The target is a TIGR01244 family phosphatase from Alphaproteobacteria. Its binding site lies near the C-terminal end of the sequence shown, on a helical surface and the short tail that follows it. The binder is an 80-residue miniprotein that meets this site with its first two helices and the loop between them.

Target sequence: MSTPVRITDRLSVSTQPSLGEIGSLPKAGFTTLINNRPDGEDAAQPGTAAEAKAAEAAGLAYRHIPVTGPTITADAIHAFGTAIETAPGPVLAHCKGGTRSLTLYVLHEVLSGRMTPEEVVPFGERHGFDLRGALVWLARHAG

Starting binder sequence: SRAFRRAQLKALIYLLAFVAYAKRGFDVQELKREFREALERFVHEYHHEKRHHPMSEAAKREAEDLIRKAREALAKVPDN

The predicted pose of the binder on its target:
């Protein structure tokens, strides 16, 4: 797992954590783990059942909101934003590389009117992420 | 009108996406096709809006500037 990248006071994003790393997330101050990665994407990935079990054993709230770039829906964006807003404390969201998790965040911000489309790519660059896919999603779903 | 505003927003976002991908040298042919289609719709809605509704000079300049920038961006990336 990469060192979590802090996005807001309530949200950090990372690469895929191991089950052991999930167990250590409360010591880092996280209350909630959101998994944005579909099961079966890579043979070595833990999968949502194993992640949920590790999170539960550690006392973390756990949500599975799986997406790929082509499969992001307005419902998934809303569920992601709501999960962060209702979390009892800091949230870690992950996929394989962190980019899909951050994409869901910026899409939620744009659809909520808190971020403009022009801000998306520069925002990603400031945090070390390529968010051009978020613009494509917005272009295809605008209007 | 709502149709004009939706077409304008869609064309703007496609322009932003297309420029960001083309700047990095990726193969953008599918995105280019979609962008061209969105631009064609926007041009149609702009001429309709201009014919049938009062438009401020600022709104006309904004629309025409977007059309110009979009055409320039598309011209920089040849078709396959």

The site runs from the target's Pro117 to Gly143, mixing nonpolar residues such as Val121, Leu135, Val136 and Ala139 with charged ones such as Glu118, Glu125, Arg132 and Arg140. Every residue numbered above 100 here belongs to the target. All structures and effects described come from a computational model, so they are plausible predictions that no experiment has checked.

## Leucine at position 14

Is the Tyr14Leu variant predicted to enhance affinity, reduce it, or be neutral? It is predicted to reduce it sharply. Tyr14, in the binder's first helix, rests against the target's Ala139, and leucine does too. Elsewhere, however, the binder's Lys10 loses its hydrogen bond to the backbone of Ala139, and Ala20 loses its backbone hydrogen bond to Arg132. The broad aromatic ring may help seat the helix in a way that leucine cannot. Tyrosine stays.

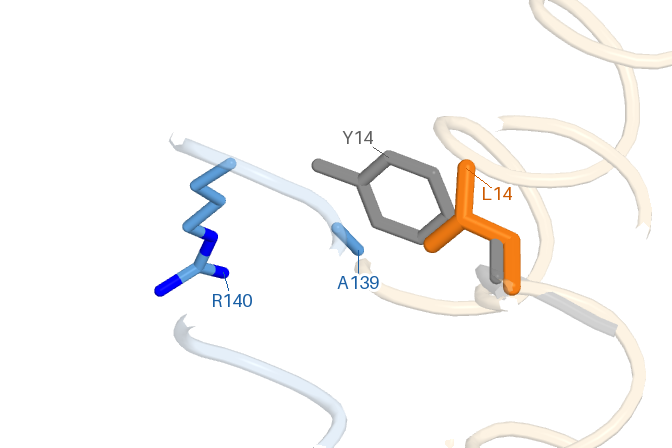
Tyr14Leu is shown beside the target's Ala139 and Arg140, with the old side chain in gray, the new one in orange and target residues in blue. Throughout, dashed lines are the polar contacts of just the one model drawn; the text counts only contacts that most of the models share.

## Arginine at position 37

Is Glu37Arg one to keep or toss, as far as binding goes? Either would do, since predicted binding is about the same. Neither side chain makes a lasting contact with the target from this spot in the binder's second helix, which probably explains why reversing the charge matters so little. The starting design remains the best so far.

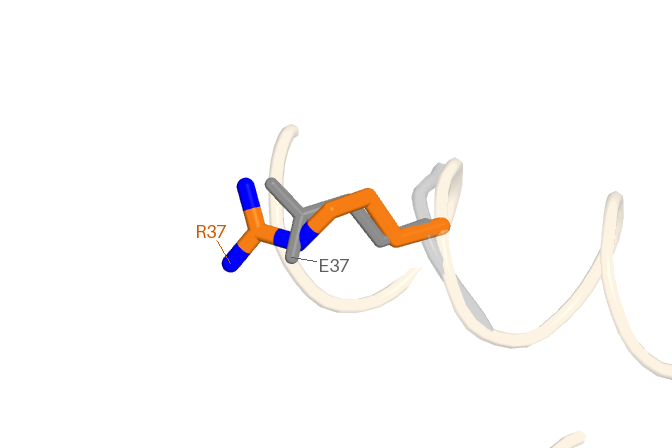
Glu37Arg is shown with no target residue near enough to draw.

## Valine at position 14

How does Tyr14Val change affinity for the target? The model suggests it lowers it greatly. Where tyrosine lay against the target's Ala139, there is now no contact to describe, because the binder cannot be placed reliably. Valine is much shorter than tyrosine and less comfortable in a helix, and either could contribute. The substitution is dropped.

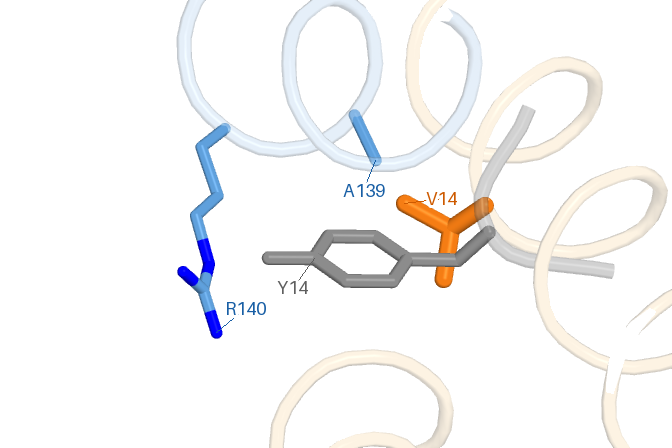
Tyr14Val is shown with the target's Ala139 and Arg140.

## Positions 10, 13 and 24

What affinity change is expected when Lys10Ile, Ile13Met and Arg24Asp are made together? A large decrease is expected. All three sit in the binder's first helix. Lys10 donated hydrogen bonds to the target backbone at Ala139 and Ala142, whereas isoleucine has no side-chain donor and only grazes Ala142. Methionine at 13 keeps the contacts with Leu138 and Ala139 but gives up Pro117 and Leu135. Aspartate at 24 loses arginine's salt bridge to Glu125 and finds no steady partner.

The binder also shifts. Its Phe26 gains contact with Val136, but Leu16 leaves Pro117, and Tyr21 no longer lies against Arg132 and Val136. The blame cannot be assigned to any one substitution, and none is kept.

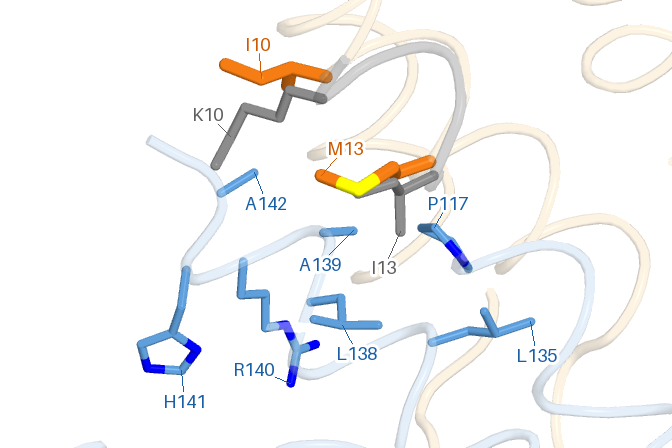
Ile13Met and Lys10Ile are shown with the target's Pro117, Leu135 and residues Leu138 through Ala142.

## Glycine at position 17

Would the model class Ala17Gly as affinity-enhancing, affinity-reducing or neutral? It comes out as strongly affinity-reducing. The methyl group of the binder's Ala17 sits against the target's Leu135, which glycine hardly reaches, and the hydrogen bond from Lys10 to the Ala139 backbone disappears. Glycine probably leaves a small gap while also loosening the first helix. Alanine is retained.

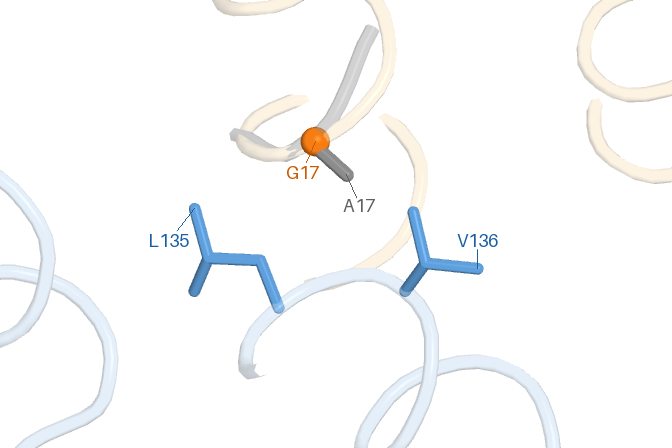
Ala17Gly is shown next to the target's Leu135 and Val136.

## Glutamate at position 20

For binding, should Ala20Glu be kept or tossed? Keep it, because predicted binding improves. Alanine at this first-helix position touched the target's Arg132 and made a backbone hydrogen bond to it. Glutamate gives up that bond but lies against both Arg132 and Val121. Its longer side chain covers more of the target, and its negative charge may suit the nearby arginine, although no salt bridge is seen. This variant becomes the best design so far.

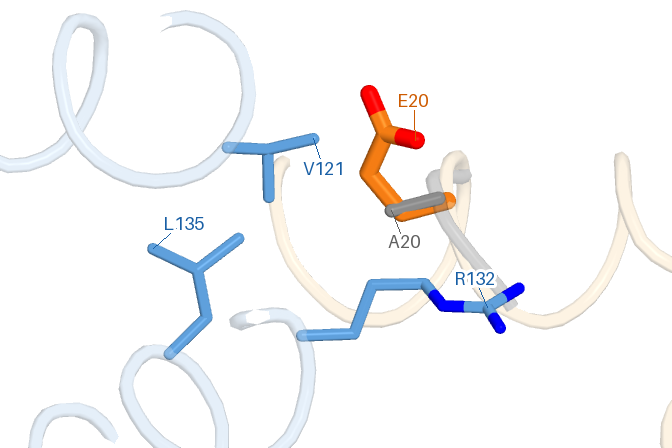
Ala20Glu is shown among the target's Val121, Arg132 and Leu135.

## Positions 12, 24 and 35

How do Leu12Phe, Arg24His and Phe35Leu together change affinity? They probably raise it, according to the model. In the binder's first helix, Leu12 only brushed the target's Glu118, while phenylalanine settles against it. Arg24 held a positive charge close to the target's Arg132, and the largely neutral histidine keeps that contact while adding a hydrogen bond. Position 35, in the second helix, has no steady target contact before or after.

Further contacts appear as well: the binder's Tyr14 reaches Arg140, Glu30 forms a salt bridge with that arginine, and Leu31 meets Val136. Fuller packing and less charge repulsion are plausible causes, but no substitution can be credited alone. All three join Glu20 in the best design so far.

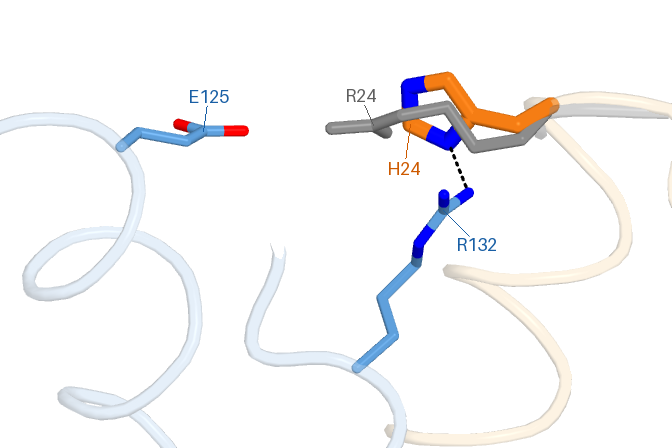
Arg24His is shown with the target's Glu125 and Arg132.

## Leucine at position 26

What is the expected affinity change for the Phe26Leu variant? None to speak of is predicted. Phe26, in the loop between the binder's helices, leans on the target's Arg132, while leucine makes only a glancing contact. The ring's packing therefore seems to contribute little. With nothing gained, phenylalanine stays in the best design so far.

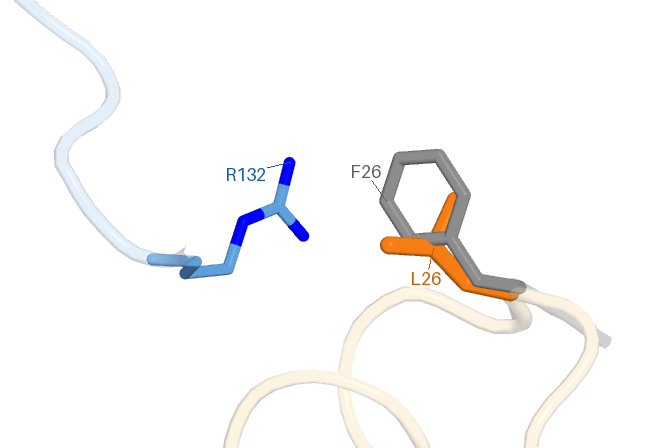
Phe26Leu is shown beside the target's Arg132.

## Methionine at position 20

Is Glu20Met predicted to be affinity-enhancing, affinity-reducing or neutral? The prediction is a steep reduction. The binder's Glu20 lay against the target's Val121 and Arg132, but with methionine the model finds no dependable arrangement of the complex. Length alone evidently does not account for glutamate's benefit, so its charge may matter. That is only part of the story, since uncharged alanine did allow a defined complex in the starting design. Glutamate stays.

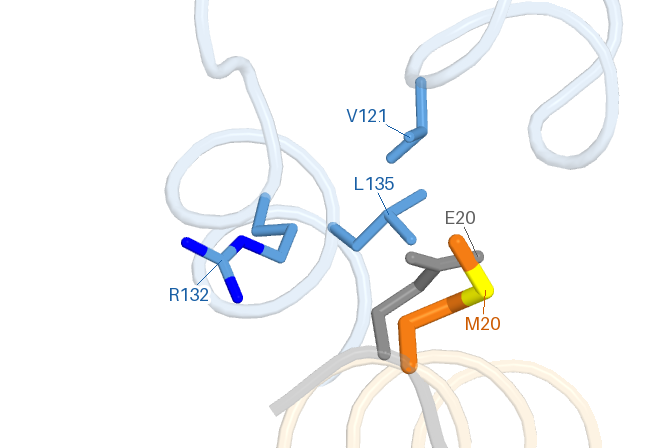
Glu20Met is shown with the target's Val121, Arg132 and Leu135.

## Positions 10, 14 and 16

Should the combination of Lys10Arg, Tyr14Ser and Leu16Ile be kept or tossed? Toss it, as predicted binding is far worse. In the binder's first helix, Lys10 bonded to the target backbone at Ala139, Arg140 and Ala142, Tyr14 covered Ala139 and Arg140, and Leu16 rested on Pro117 and Glu118. The variant has no trustworthy placement on the target. Losing the tyrosine ring would fit the earlier results at position 14, but the three effects cannot be separated.

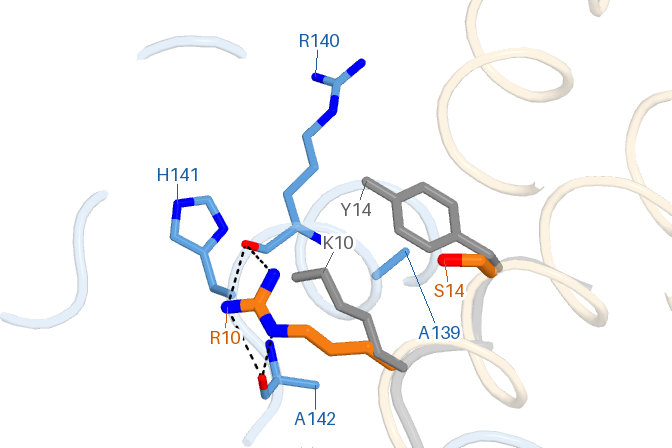
Lys10Arg and Tyr14Ser are shown with the target's Ala139, Arg140, His141 and Ala142.

## Leucine at 14 in a new background

How does Tyr14Leu change affinity now that the binder carries Phe12, Glu20, His24 and Leu35? It probably lowers it a great deal, the model again suggests. Leucine keeps the contact with the target's Ala139 but loses Arg140. The binder's Leu9 picks up a contact with Ala142, yet Lys10 loses its hydrogen bonds to the backbone of Ala139, Arg140 and Ala142. Lys10 lies one helical turn from position 14, so the tyrosine may help hold it in place. The substitution is again discarded.

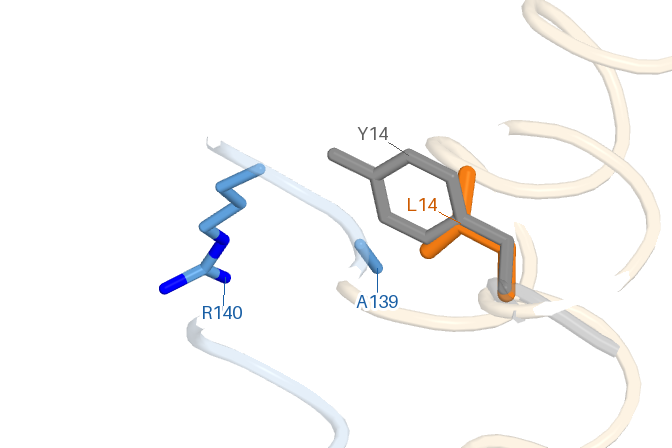
Tyr14Leu is shown near the target's Ala139 and Arg140.

## Tryptophan at position 21

What change in affinity is expected from Tyr21Trp? A decrease is expected. Tyr21, in the binder's first helix, lies across the target's Arg132 and Val136 and hydrogen bonds to the backbone of Gly133. Tryptophan keeps the packing but bonds to the backbone of Arg132 instead. Its bulkier ring and differently placed donor presumably fit this spot less well, and tyrosine is retained.

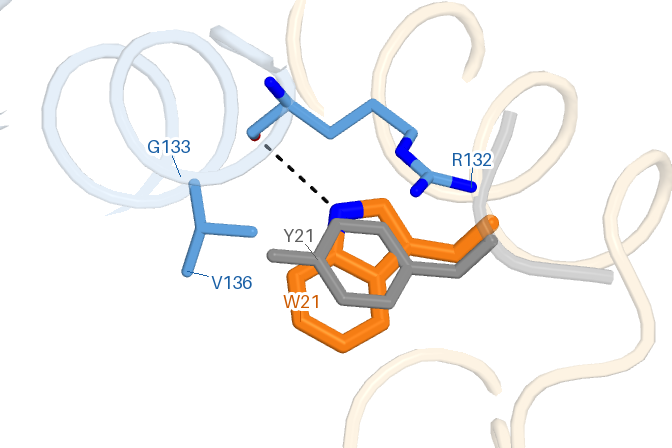
Tyr21Trp is shown with the target's Arg132, Gly133 and Val136.

## Positions 14, 21 and 51

Does the variant with Tyr14Leu, Tyr21Phe and Arg51His enhance predicted affinity, reduce it, or leave it alone? It reduces it severely. The binder's Leu14 once more touches Ala139 without reaching Arg140, and Lys10 again loses its bonds to the target backbone. Phe21 still lies on Arg132 and Val136 but lacks the hydroxyl that bonded to Gly133. Position 51, in the second helix, makes no steady contact either way.

Tyr14Leu causes a large predicted loss by itself, so this variant says little about the cost of the other two substitutions. None is carried forward.

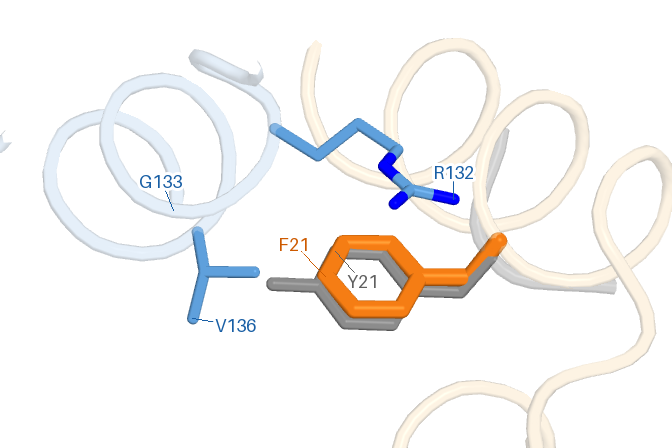
Tyr21Phe is shown beside the target's Arg132, Gly133 and Val136.

## Isoleucine at position 31

Is Leu31Ile a substitution to keep or to toss? Toss it, for modelled binding worsens considerably. Both side chains touch the target's Val136 from the binder's second helix, so the contacts do not explain the loss. Isoleucine branches closer to the backbone and might disturb how the binder's helices fit together, but that is conjecture.

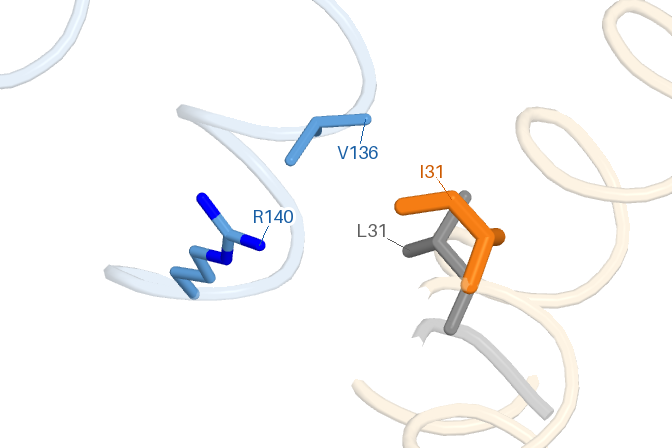
Leu31Ile is shown with the target's Val136 and Arg140.

## Methionine at position 16

How does Leu16Met change affinity for the target? It is predicted to lower it substantially. The binder's Leu16 sits against the target's Pro117 and Glu118, and with methionine the model no longer settles on a credible complex. Both residues are nonpolar, which suggests that leucine's particular shape matters here. Leucine stays.

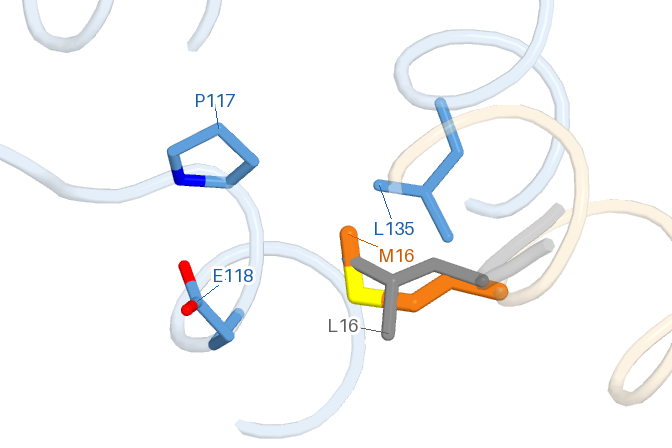
Leu16Met is shown with the target's Pro117, Glu118 and Leu135.

## Aspartate at position 26

What affinity change is expected for the Phe26Asp variant? An increase is expected. Phenylalanine in the binder's loop simply rested on the target's Arg132, whereas aspartate forms a salt bridge with it. The binder's His24 stops packing against that arginine, apparently an affordable loss. Since leucine here made little difference, the gain probably comes from the complementary charge more than from removing the ring. The substitution is kept.

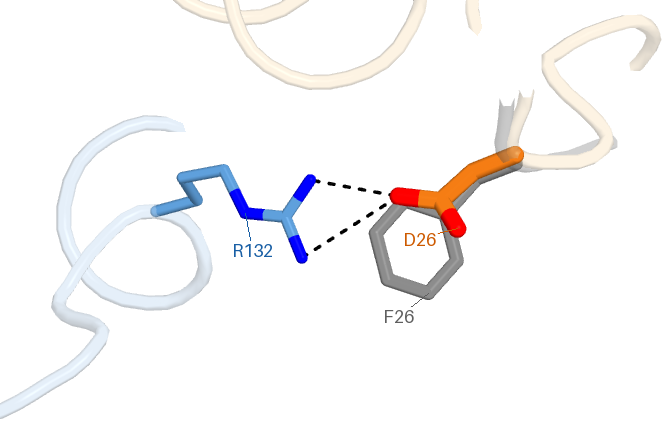
Phe26Asp is shown beside the target's Arg132.

## What does this target want from a binder?

The best design overall carries Leu12Phe, Ala20Glu, Arg24His, Phe26Asp and Phe35Leu. It is predicted to bind far better than the starting design, and its interface is modelled with confidence.

Final binder sequence: SRAFRRAQLKAFIYLLAFVEYAKHGDDVQELKRELREALERFVHEYHHEKRHHPMSEAAKREAEDLIRKAREALAKVPDN

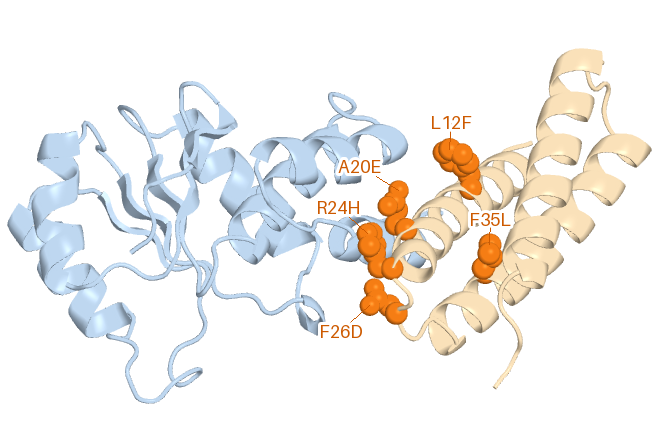
The final complex is shown with the target in pale blue, the binder in pale orange and the side chains that differ from the start as orange spheres.

The predictions favor a binder whose first helix carries most of the interface. At one end, they favor Tyr14 over the target's Ala139 and Arg140, with Lys10 bonding to the neighboring target backbone. Along the middle, they favor closely fitted nonpolar side chains, with Leu16 on Pro117 and Glu118 and Ala17 on Leu135. Ile13 packs alongside, though it was never changed alone. Tyrosine is preferred to tryptophan at 21, where it bonds to the backbone of Gly133.

Around the target's Arg132, the predictions favor acidic side chains at binder positions 20 and 26, while Glu34 in the second helix pairs with Arg140. Phe12, His24 and Leu35 are supported only as a group. The changes to avoid, on these predictions, are smaller nonaromatic residues at 14, glycine at 17, methionine at 16 or 20, and isoleucine at 31, even where the replacement looks chemically conservative.